Client: My target is an 8-oxo-dGTP diphosphatase from Caldalkalibacillus, or possibly one domain of it. Where does my minibinder sit?

Target: MFAYTLCFIRRDNHILMLNRAKAPWQGMWNGIGGKIDPGESPDTSMKREIAEEAGLNIEPVLRGCVTWNVDHARYGGMYVYTAELDIDIPYITPKKNDEGILDWKPISWVLDPENLGIVSNIPKFLPALFEEQRMYEHHCVYRGNRLVDYVRKQWAPNLIKG

Starting design: MSALERFSREQKEEAVAFLRKQFPEQKDKLQVGNLTDDELERLADFYQYYKERGPEEAEPHLHSPFEFILALIEAR

Predicted structure:
Amino acid sequence: MFAYTLCFIRRDNHILMLNRAKAPWQGMWNGIGGKIDPGESPDTSMKREIAEEAGLNIEPVLRGCVTWNVDHARYGGMYVYTAELDIDIPYITPKKNDEGILDWKPISWVLDPENLGIVSNIPKFLPALFEEQRMYEHHCVYRGNRLVDYVRKQWAPNLIKG
Amino acid sequence: MSALERFSREQKEEAVAFLRKQFPEQKDKLQVGNLTDDELERLADFYQYYKERGPEEAEPHLHSPFEFILALIEAR
Repeated sequence: MFAYTLCFIRRDNHILMLNRAKAPWQGMWNGIGGKIDPGESPDTSMKREIAEEAGLNIEPVLRGCVTWNVDHARYGGMYVYTAELDIDIPYITPKKNDEGILDWKPISWVLDPENLGIVSNIPKFLPALFEEQRMYEHHCVYRGNRLVDYVRKQWAPNLIKG
Repeated sequence: MSALERFSREQKEEAVAFLRKQFPEQKDKLQVGNLTDDELERLADFYQYYKERGPEEAEPHLHSPFEFILALIEAR
């Protein structure tokens, strides 16, 4: 089981982004998520992290996984989710939490290839999460902090028990 | 040859044999016949790093590729 979950909460044409207060990627914008607790399923973990970090009780939907290989030495992955927040539900940002600052960002801003404030793999995998029914492993290769390769791989999970 | 074929069969088998010694309780999952060619390529990539850098540098990372491959197997 991968150790992490990540979710992109969408409302209309905006995604709820977190500017990270801690390493890795301190000061950069990413989705909501964290480490899966012992004995916790990825789905349960994702709901818990959304409640803890954003204060929202919404249903995440599994859309794939993102994996990495850093310097041939460090391998890992995360289950990646999307969730929808109805436009009629008020949620005022910026909002501070223990993990950083939440803010609604236009999807076009998140996907802008000139945007250096976004965790560098997000523009590679994010469109597929919203636009495609098929799930993939989005494999990211790093040298240090630099993304040097991205490959979509077949991934057909046996849905998670739990 | 594609980028997915960086390692020979022998190199993949050596990587699996190495990890089976390191994680003997997981030998049933760590078999060449139980791993896809893509999974074998990833193990061989780590084992190449291990050989090039030596045990002192590479040993702290040993659990990373192991747990990663188990997560891929469990997802299938």

Consultant: Its second and third helices cover target strands bearing Thr67, Ala73 to Gly76, Glu137, His139 and Lys153, along with loop residues including Met1, Phe2, His72, Trp155 and Asn158. Every structure and binding verdict here comes from modelling, not measurement.

Client: Take the starting design as the template. What happens with His61Gly and Ala75Asn?

Consultant: That mutant comes out far behind in the prediction. In the template, the binder's third helix rests His61 against the target's Ala73 and Arg74, while Ala75 meets Trp155 and forms a backbone hydrogen bond with Asn158. The mutant cannot be placed reliably, so neither substitution can be singled out.

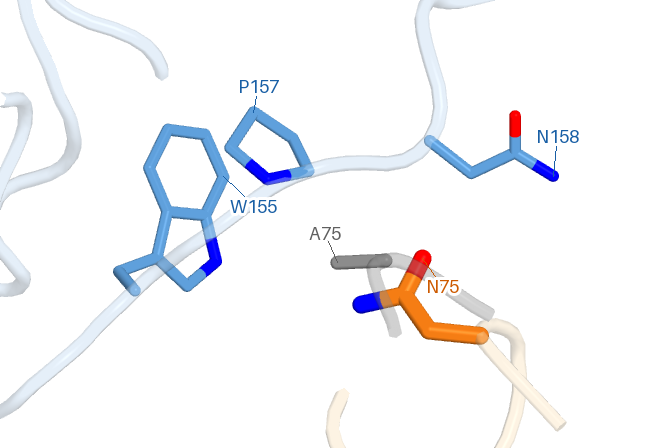
Ala75Asn near target Trp155, Pro157 and Asn158, overlaid on the template's pose, with the old side chain gray, the new one orange and target residues blue. Dashes in these pictures mark polar contacts in a single prediction; the text goes by what most predictions agree on, which may be fewer bonds.

Client: And Arg42Lys with Ala75Arg?

Consultant: A much weaker binder is expected. Arg42, on the binder's second helix, forms a salt bridge with the target's Glu137 and a backbone hydrogen bond to Tyr75. Lysine keeps the charge but has less reach, and arginine is far bulkier than Ala75. Without a dependable pose, both are only suspects.

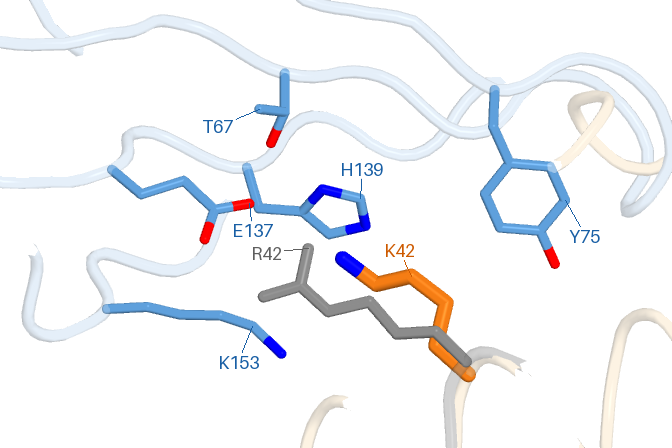
Arg42Lys overlaid on the template's pose, near target Tyr75, Glu137 and Lys153.

Client: Arg42Thr with His61Ser?

Consultant: It also falls far behind in the prediction, and its placement is uncertain. Threonine cannot form the salt bridge to target Glu137, and serine offers Ala73 and Arg74 less surface than histidine.

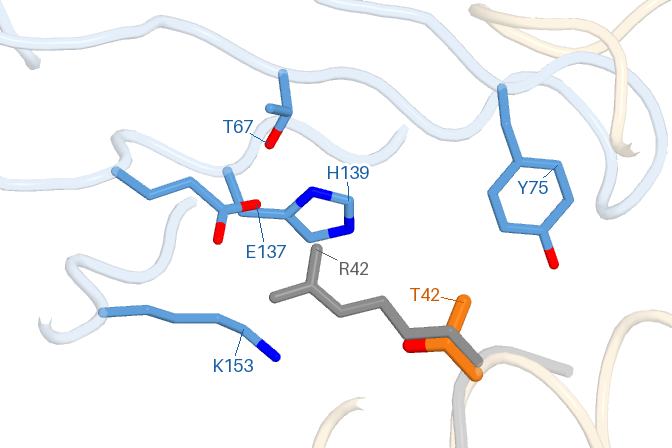
Arg42Thr overlaid on the template's pose, near target Tyr75, Glu137 and His139.

Client: How about Asp45Tyr and Pro65Phe?

Consultant: Expect a far weaker binder. In the template, Asp45 on the second helix hydrogen bonds to the target's Asn69, His72 and Tyr75, and Pro65 on the third lies against Tyr75. A large ring might not fit the aspartate's polar niche, but there is no trustworthy pose to confirm that.

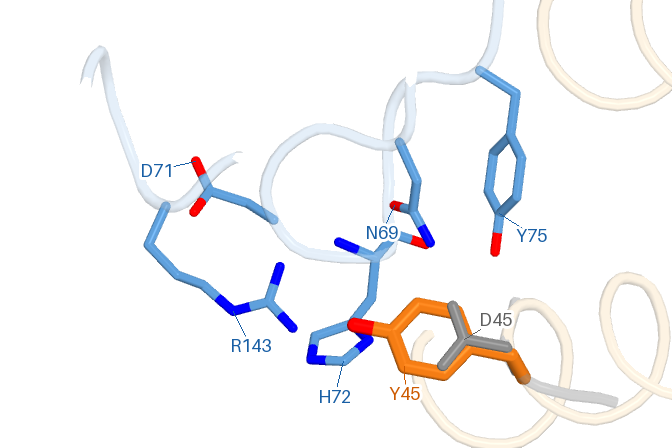
Asp45Tyr overlaid on the template's pose, near target Asn69, His72 and Tyr75.

Client: What about Leu4Phe with Pro65Phe?

Consultant: This one comes out ahead in the prediction and becomes the template. Binder position 4, in a loop, has no lasting target contact either way. Phe65 meets target Tyr75 as proline did, plausibly with more surface, although Arg42 loses its backbone hydrogen bond to that tyrosine. Credit belongs to the pair, and Asp45Tyr now looks the likelier problem in the previous mutant.

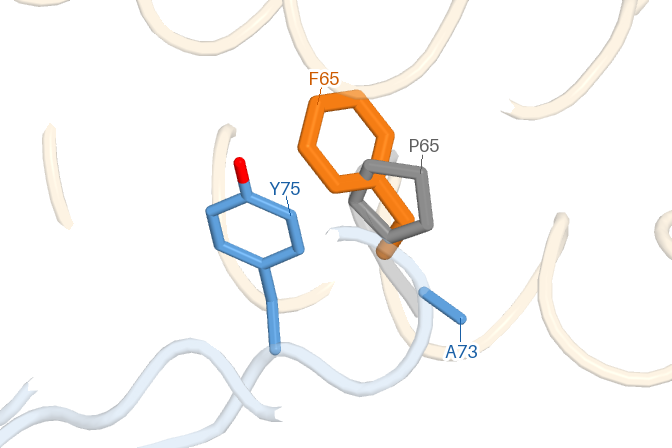
Pro65Phe beside target Ala73 and Tyr75.

Client: On that template, Asp45Val and Ala71Ile?

Consultant: The prediction puts it far behind, with no reliable placement. Valine cannot make Asp45's hydrogen bonds. Ala71, on the third helix, nestles against the target's Met1 and Phe2, where a branched isoleucine may not fit.

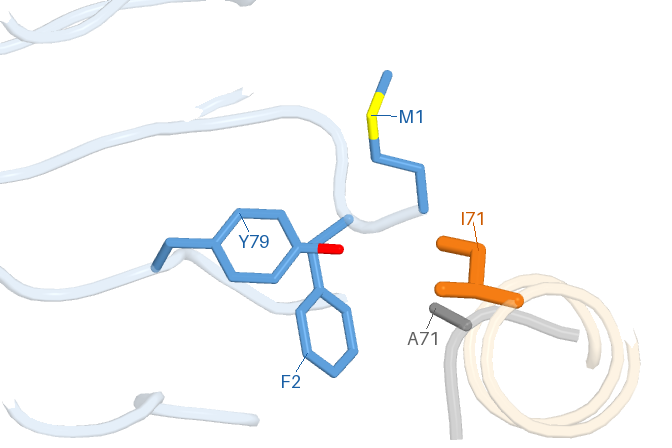
Ala71Ile overlaid on the template's pose, near target Met1, Phe2 and Tyr79.

Client: Gln26His with Phe65Pro?

Consultant: It is expected to be a much weaker binder, and its pose is unresolved. The binder's Gln26 sits in a loop without persistent target contact, so suspicion falls on removing the ring beside target Tyr75. Still, the starting design docks with proline there, so that may not be the whole story.

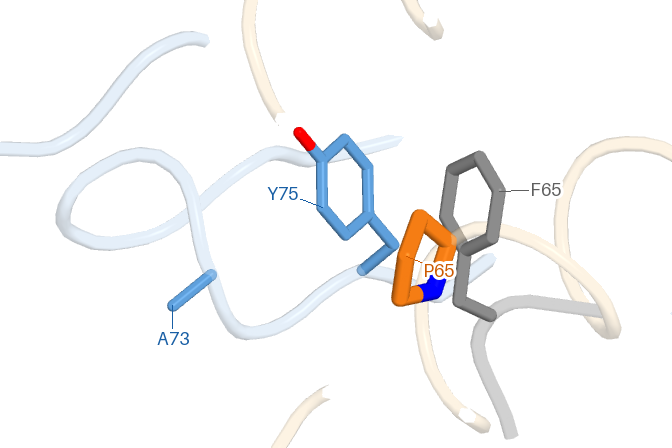
Phe65Pro beside target Ala73 and Tyr75.

Client: Arg42Trp and Leu72Lys?

Consultant: They leave the mutant far behind in the prediction. Trp42 lies against target Tyr75 and His139 but gives up the Glu137 salt bridge. Lys72, on the binder's third helix, takes over that bridge and touches Phe2 as leucine did, while Ala75 loses Trp155. Relocating the bridge apparently does not compensate, perhaps because a charge suits Phe2 poorly.

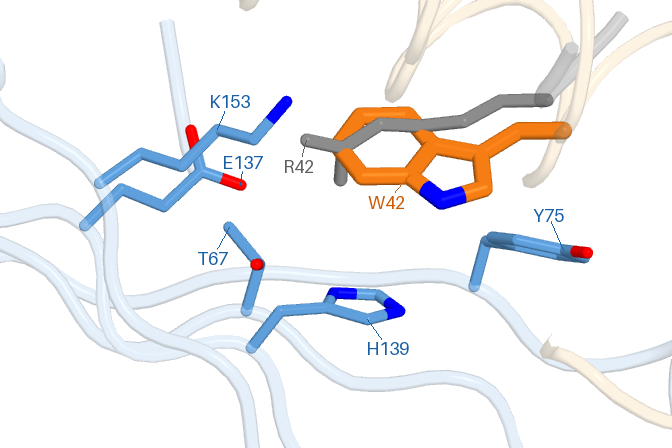
Arg42Trp among target Tyr75, Glu137, His139 and Lys153.

Client: Arg42Asn with Tyr49Phe?

Consultant: Much weaker binding is predicted. Asn42 touches target Tyr75 and regains the backbone hydrogen bond, but the Glu137 salt bridge goes, as does the one from binder Asp38 to target Lys153. Phe49, on the second helix, keeps tyrosine's contacts with target His72 and Ala73, so the lost charge pairs seem the likelier cause.

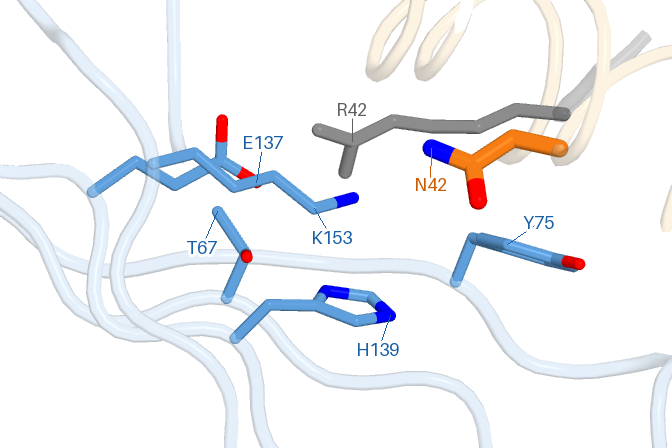
Arg42Asn near target Tyr75, Glu137 and Lys153.

Client: Asp45Ser and Ala75Ser?

Consultant: This mutant lands far behind in the prediction. Ser75 stays against target Trp155 and adds hydrogen bonds to it and, through the backbone, to Asn158. Ser45, shorter and uncharged, keeps none of the aspartate's bonds to Asn69, His72 and Tyr75, which probably outweighs that gain.

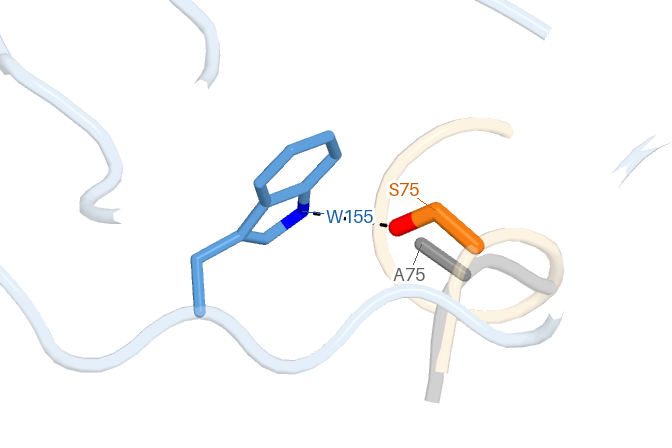
Ala75Ser beside target Trp155.

Client: Glu67Asp with Ala75Asp?

Consultant: It comes out about level in the prediction, and the template stays. Binder position 67, on the third helix, holds no steady contact before or after. Asp75 trades target Trp155 for contact and a hydrogen bond with Tyr79, and its backbone bonds to Asn158. This position seems able to accept a small polar residue.

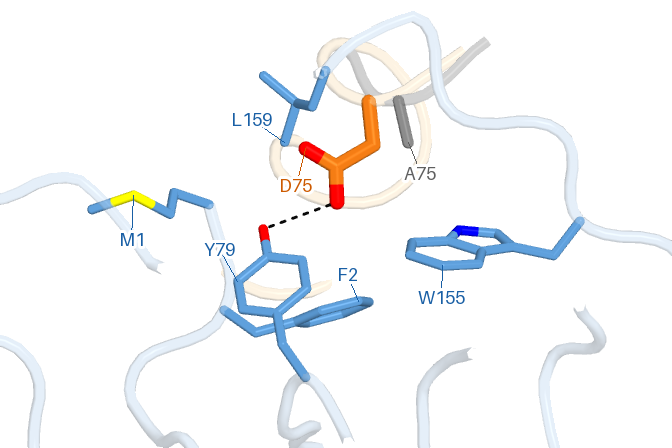
Ala75Asp near target Phe2, Tyr79 and Trp155.

Client: Tyr49Trp and Phe68Tyr?

Consultant: The expectation is a far weaker binder. Trp49 still meets target His72 and Ala73, and Tyr68, on the third helix, keeps phenylalanine's neighbours Phe2, Thr67, Tyr75 and Gly76. Binder Arg42 moves from Lys153 toward Tyr75 and His139. These contacts don't explain the drop, though extra bulk or a buried hydroxyl might.

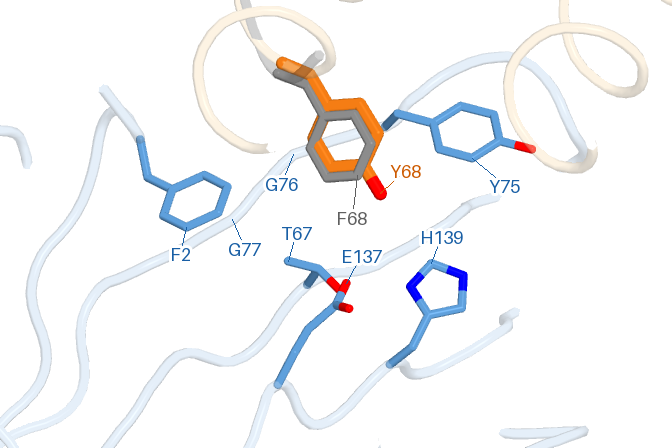
Phe68Tyr among target Phe2, Thr67, Tyr75 and Gly76.

Client: Arg6Met with Glu74Asp?

Consultant: That comes out behind in the prediction, though less drastically. Arg6, in a binder loop, grazes target His72, and Glu74, on the third helix, brushes Met1. Neither shorter replacement keeps its contact, so even these light touches may count.

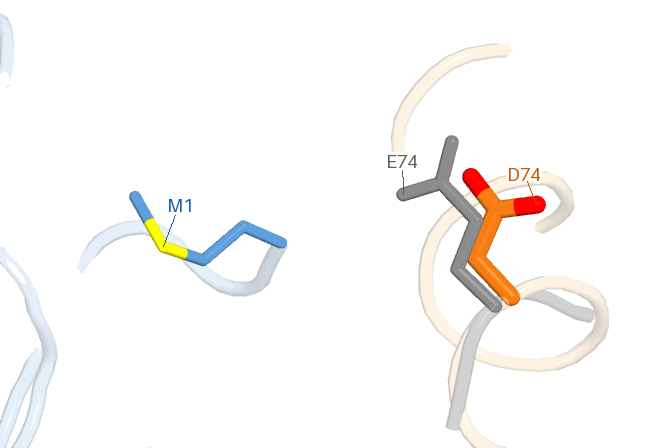
Glu74Asp near target Met1.

Client: Arg6Leu and Ala71Leu?

Consultant: It should be a much weaker binder, by the prediction, and no pose is dependable. Arg6 offers only its glancing contact with target His72. As with isoleucine, I suspect a larger residue at binder position 71 crowds Met1 and Phe2, though neither mutant isolates that.

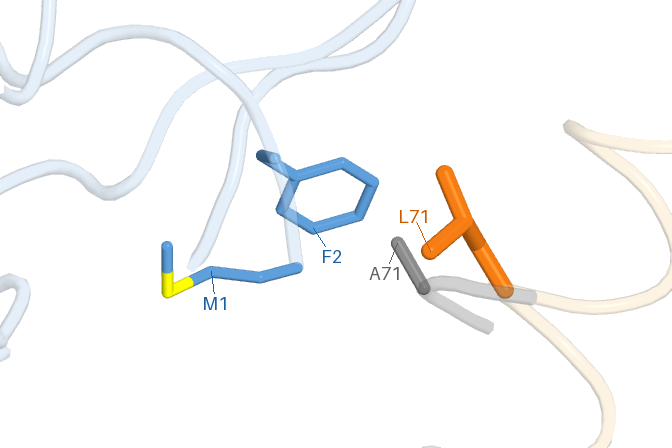
Ala71Leu beside target Met1 and Phe2.

Client: Arg42Tyr with Tyr49Thr?

Consultant: Far behind is where the prediction places it. The binder adopts a different pose, in which neither new residue holds onto the target. Losing both the salt bridge to Glu137 and the ring against His72 and Ala73 may leave the second helix unanchored.

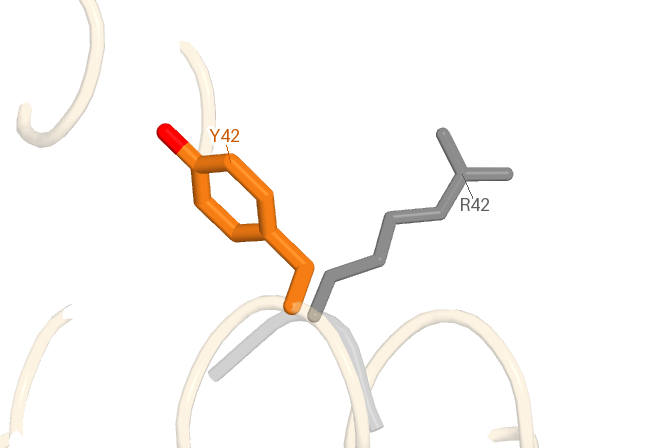
Arg42Tyr with the template overlaid on the mutant's pose, and no target residue near enough to draw.

Client: Tyr49Phe and His61Arg?

Consultant: A far weaker binder is predicted. The pose shifts, both positions let go of the target's His72 to Arg74 stretch, and binder Arg42 and Phe68 lose Lys153 and Phe2 respectively. Phe49 keeps its contacts when paired with Arg42Asn, so I lean toward blaming Arg61, whose charge could repel target Arg74.

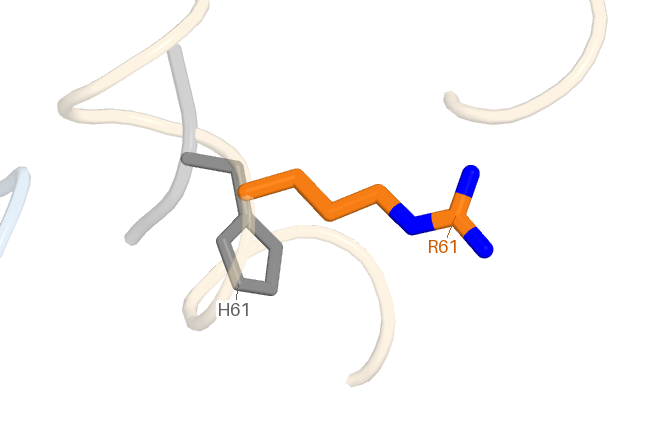
His61Arg with the template overlaid on the mutant's pose, and no target residue near enough to draw.

Client: Gln22Lys with His61Gly?

Consultant: This mutant is expected to be a stronger binder and becomes the template. Position 22, on the binder's first helix, has no stable target contact before or after. Gly61 only skims target His72, Ala73 and Tyr75, where histidine leaned on Ala73 and Arg74, and binder Asp38 lies less closely against Lys153. The contacts offer no clear reason for the gain. The earlier loss with His61Gly may reflect its partner, Ala75Asn, or the different template.

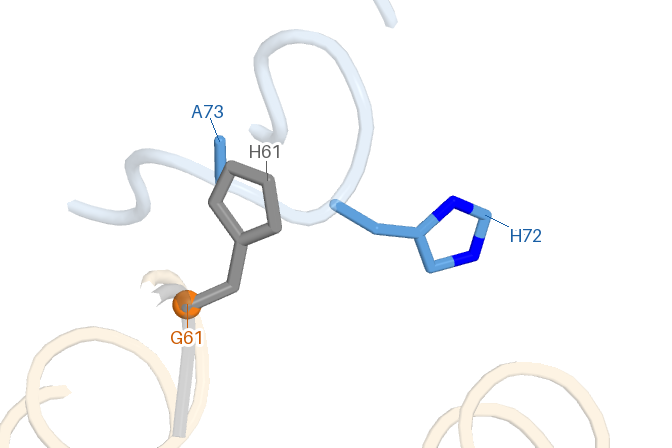
His61Gly near target His72 and Ala73, with the previous template overlaid on the mutant's pose.

Client: Which design is best overall?

Consultant: That one, carrying Leu4Phe, Gln22Lys, His61Gly and Pro65Phe. It comes out far ahead of the start in the prediction, with a confidently modelled interface.

Final design: MSAFERFSREQKEEAVAFLRKKFPEQKDKLQVGNLTDDELERLADFYQYYKERGPEEAEPGLHSFFEFILALIEAR

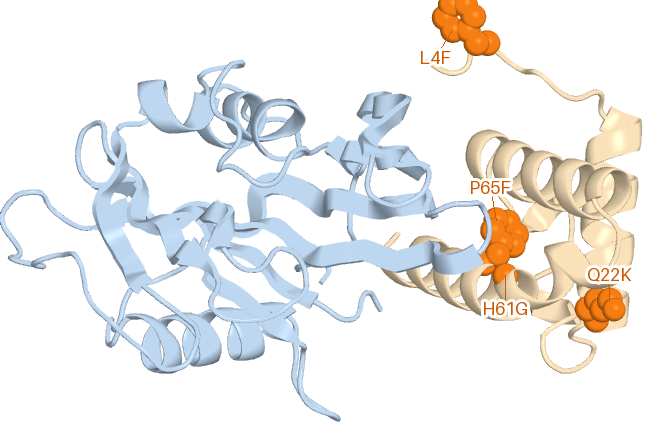
The final complex, with the target pale blue, the binder pale orange and side chains that differ from the start as orange spheres.

Client: So what does this target want from a binder?

Consultant: The predictions favor a nonpolar core around the target's Tyr75 and Phe2. Binder Phe46, Phe65 and Phe68 surround Tyr75, with Ser64 bonding to its backbone, while Phe68, Leu72 and a small Ala71 cover Phe2.

Around that core, they favor Arg42 paired with target Glu137, Asp38 with Lys153, Asp45 and Tyr49 at His72, and Glu74 reaching Met1's backbone. Binder position 75, whose backbone bonds to Asn158, seems to accept alanine or aspartate, and position 61 can be glycine.

They argue against replacing Arg42 or Asp45, enlarging Ala71 or the rings at 49 and 68, and putting a positive charge at 61 or 72. Because the substitutions come in pairs, each of these preferences remains an inference.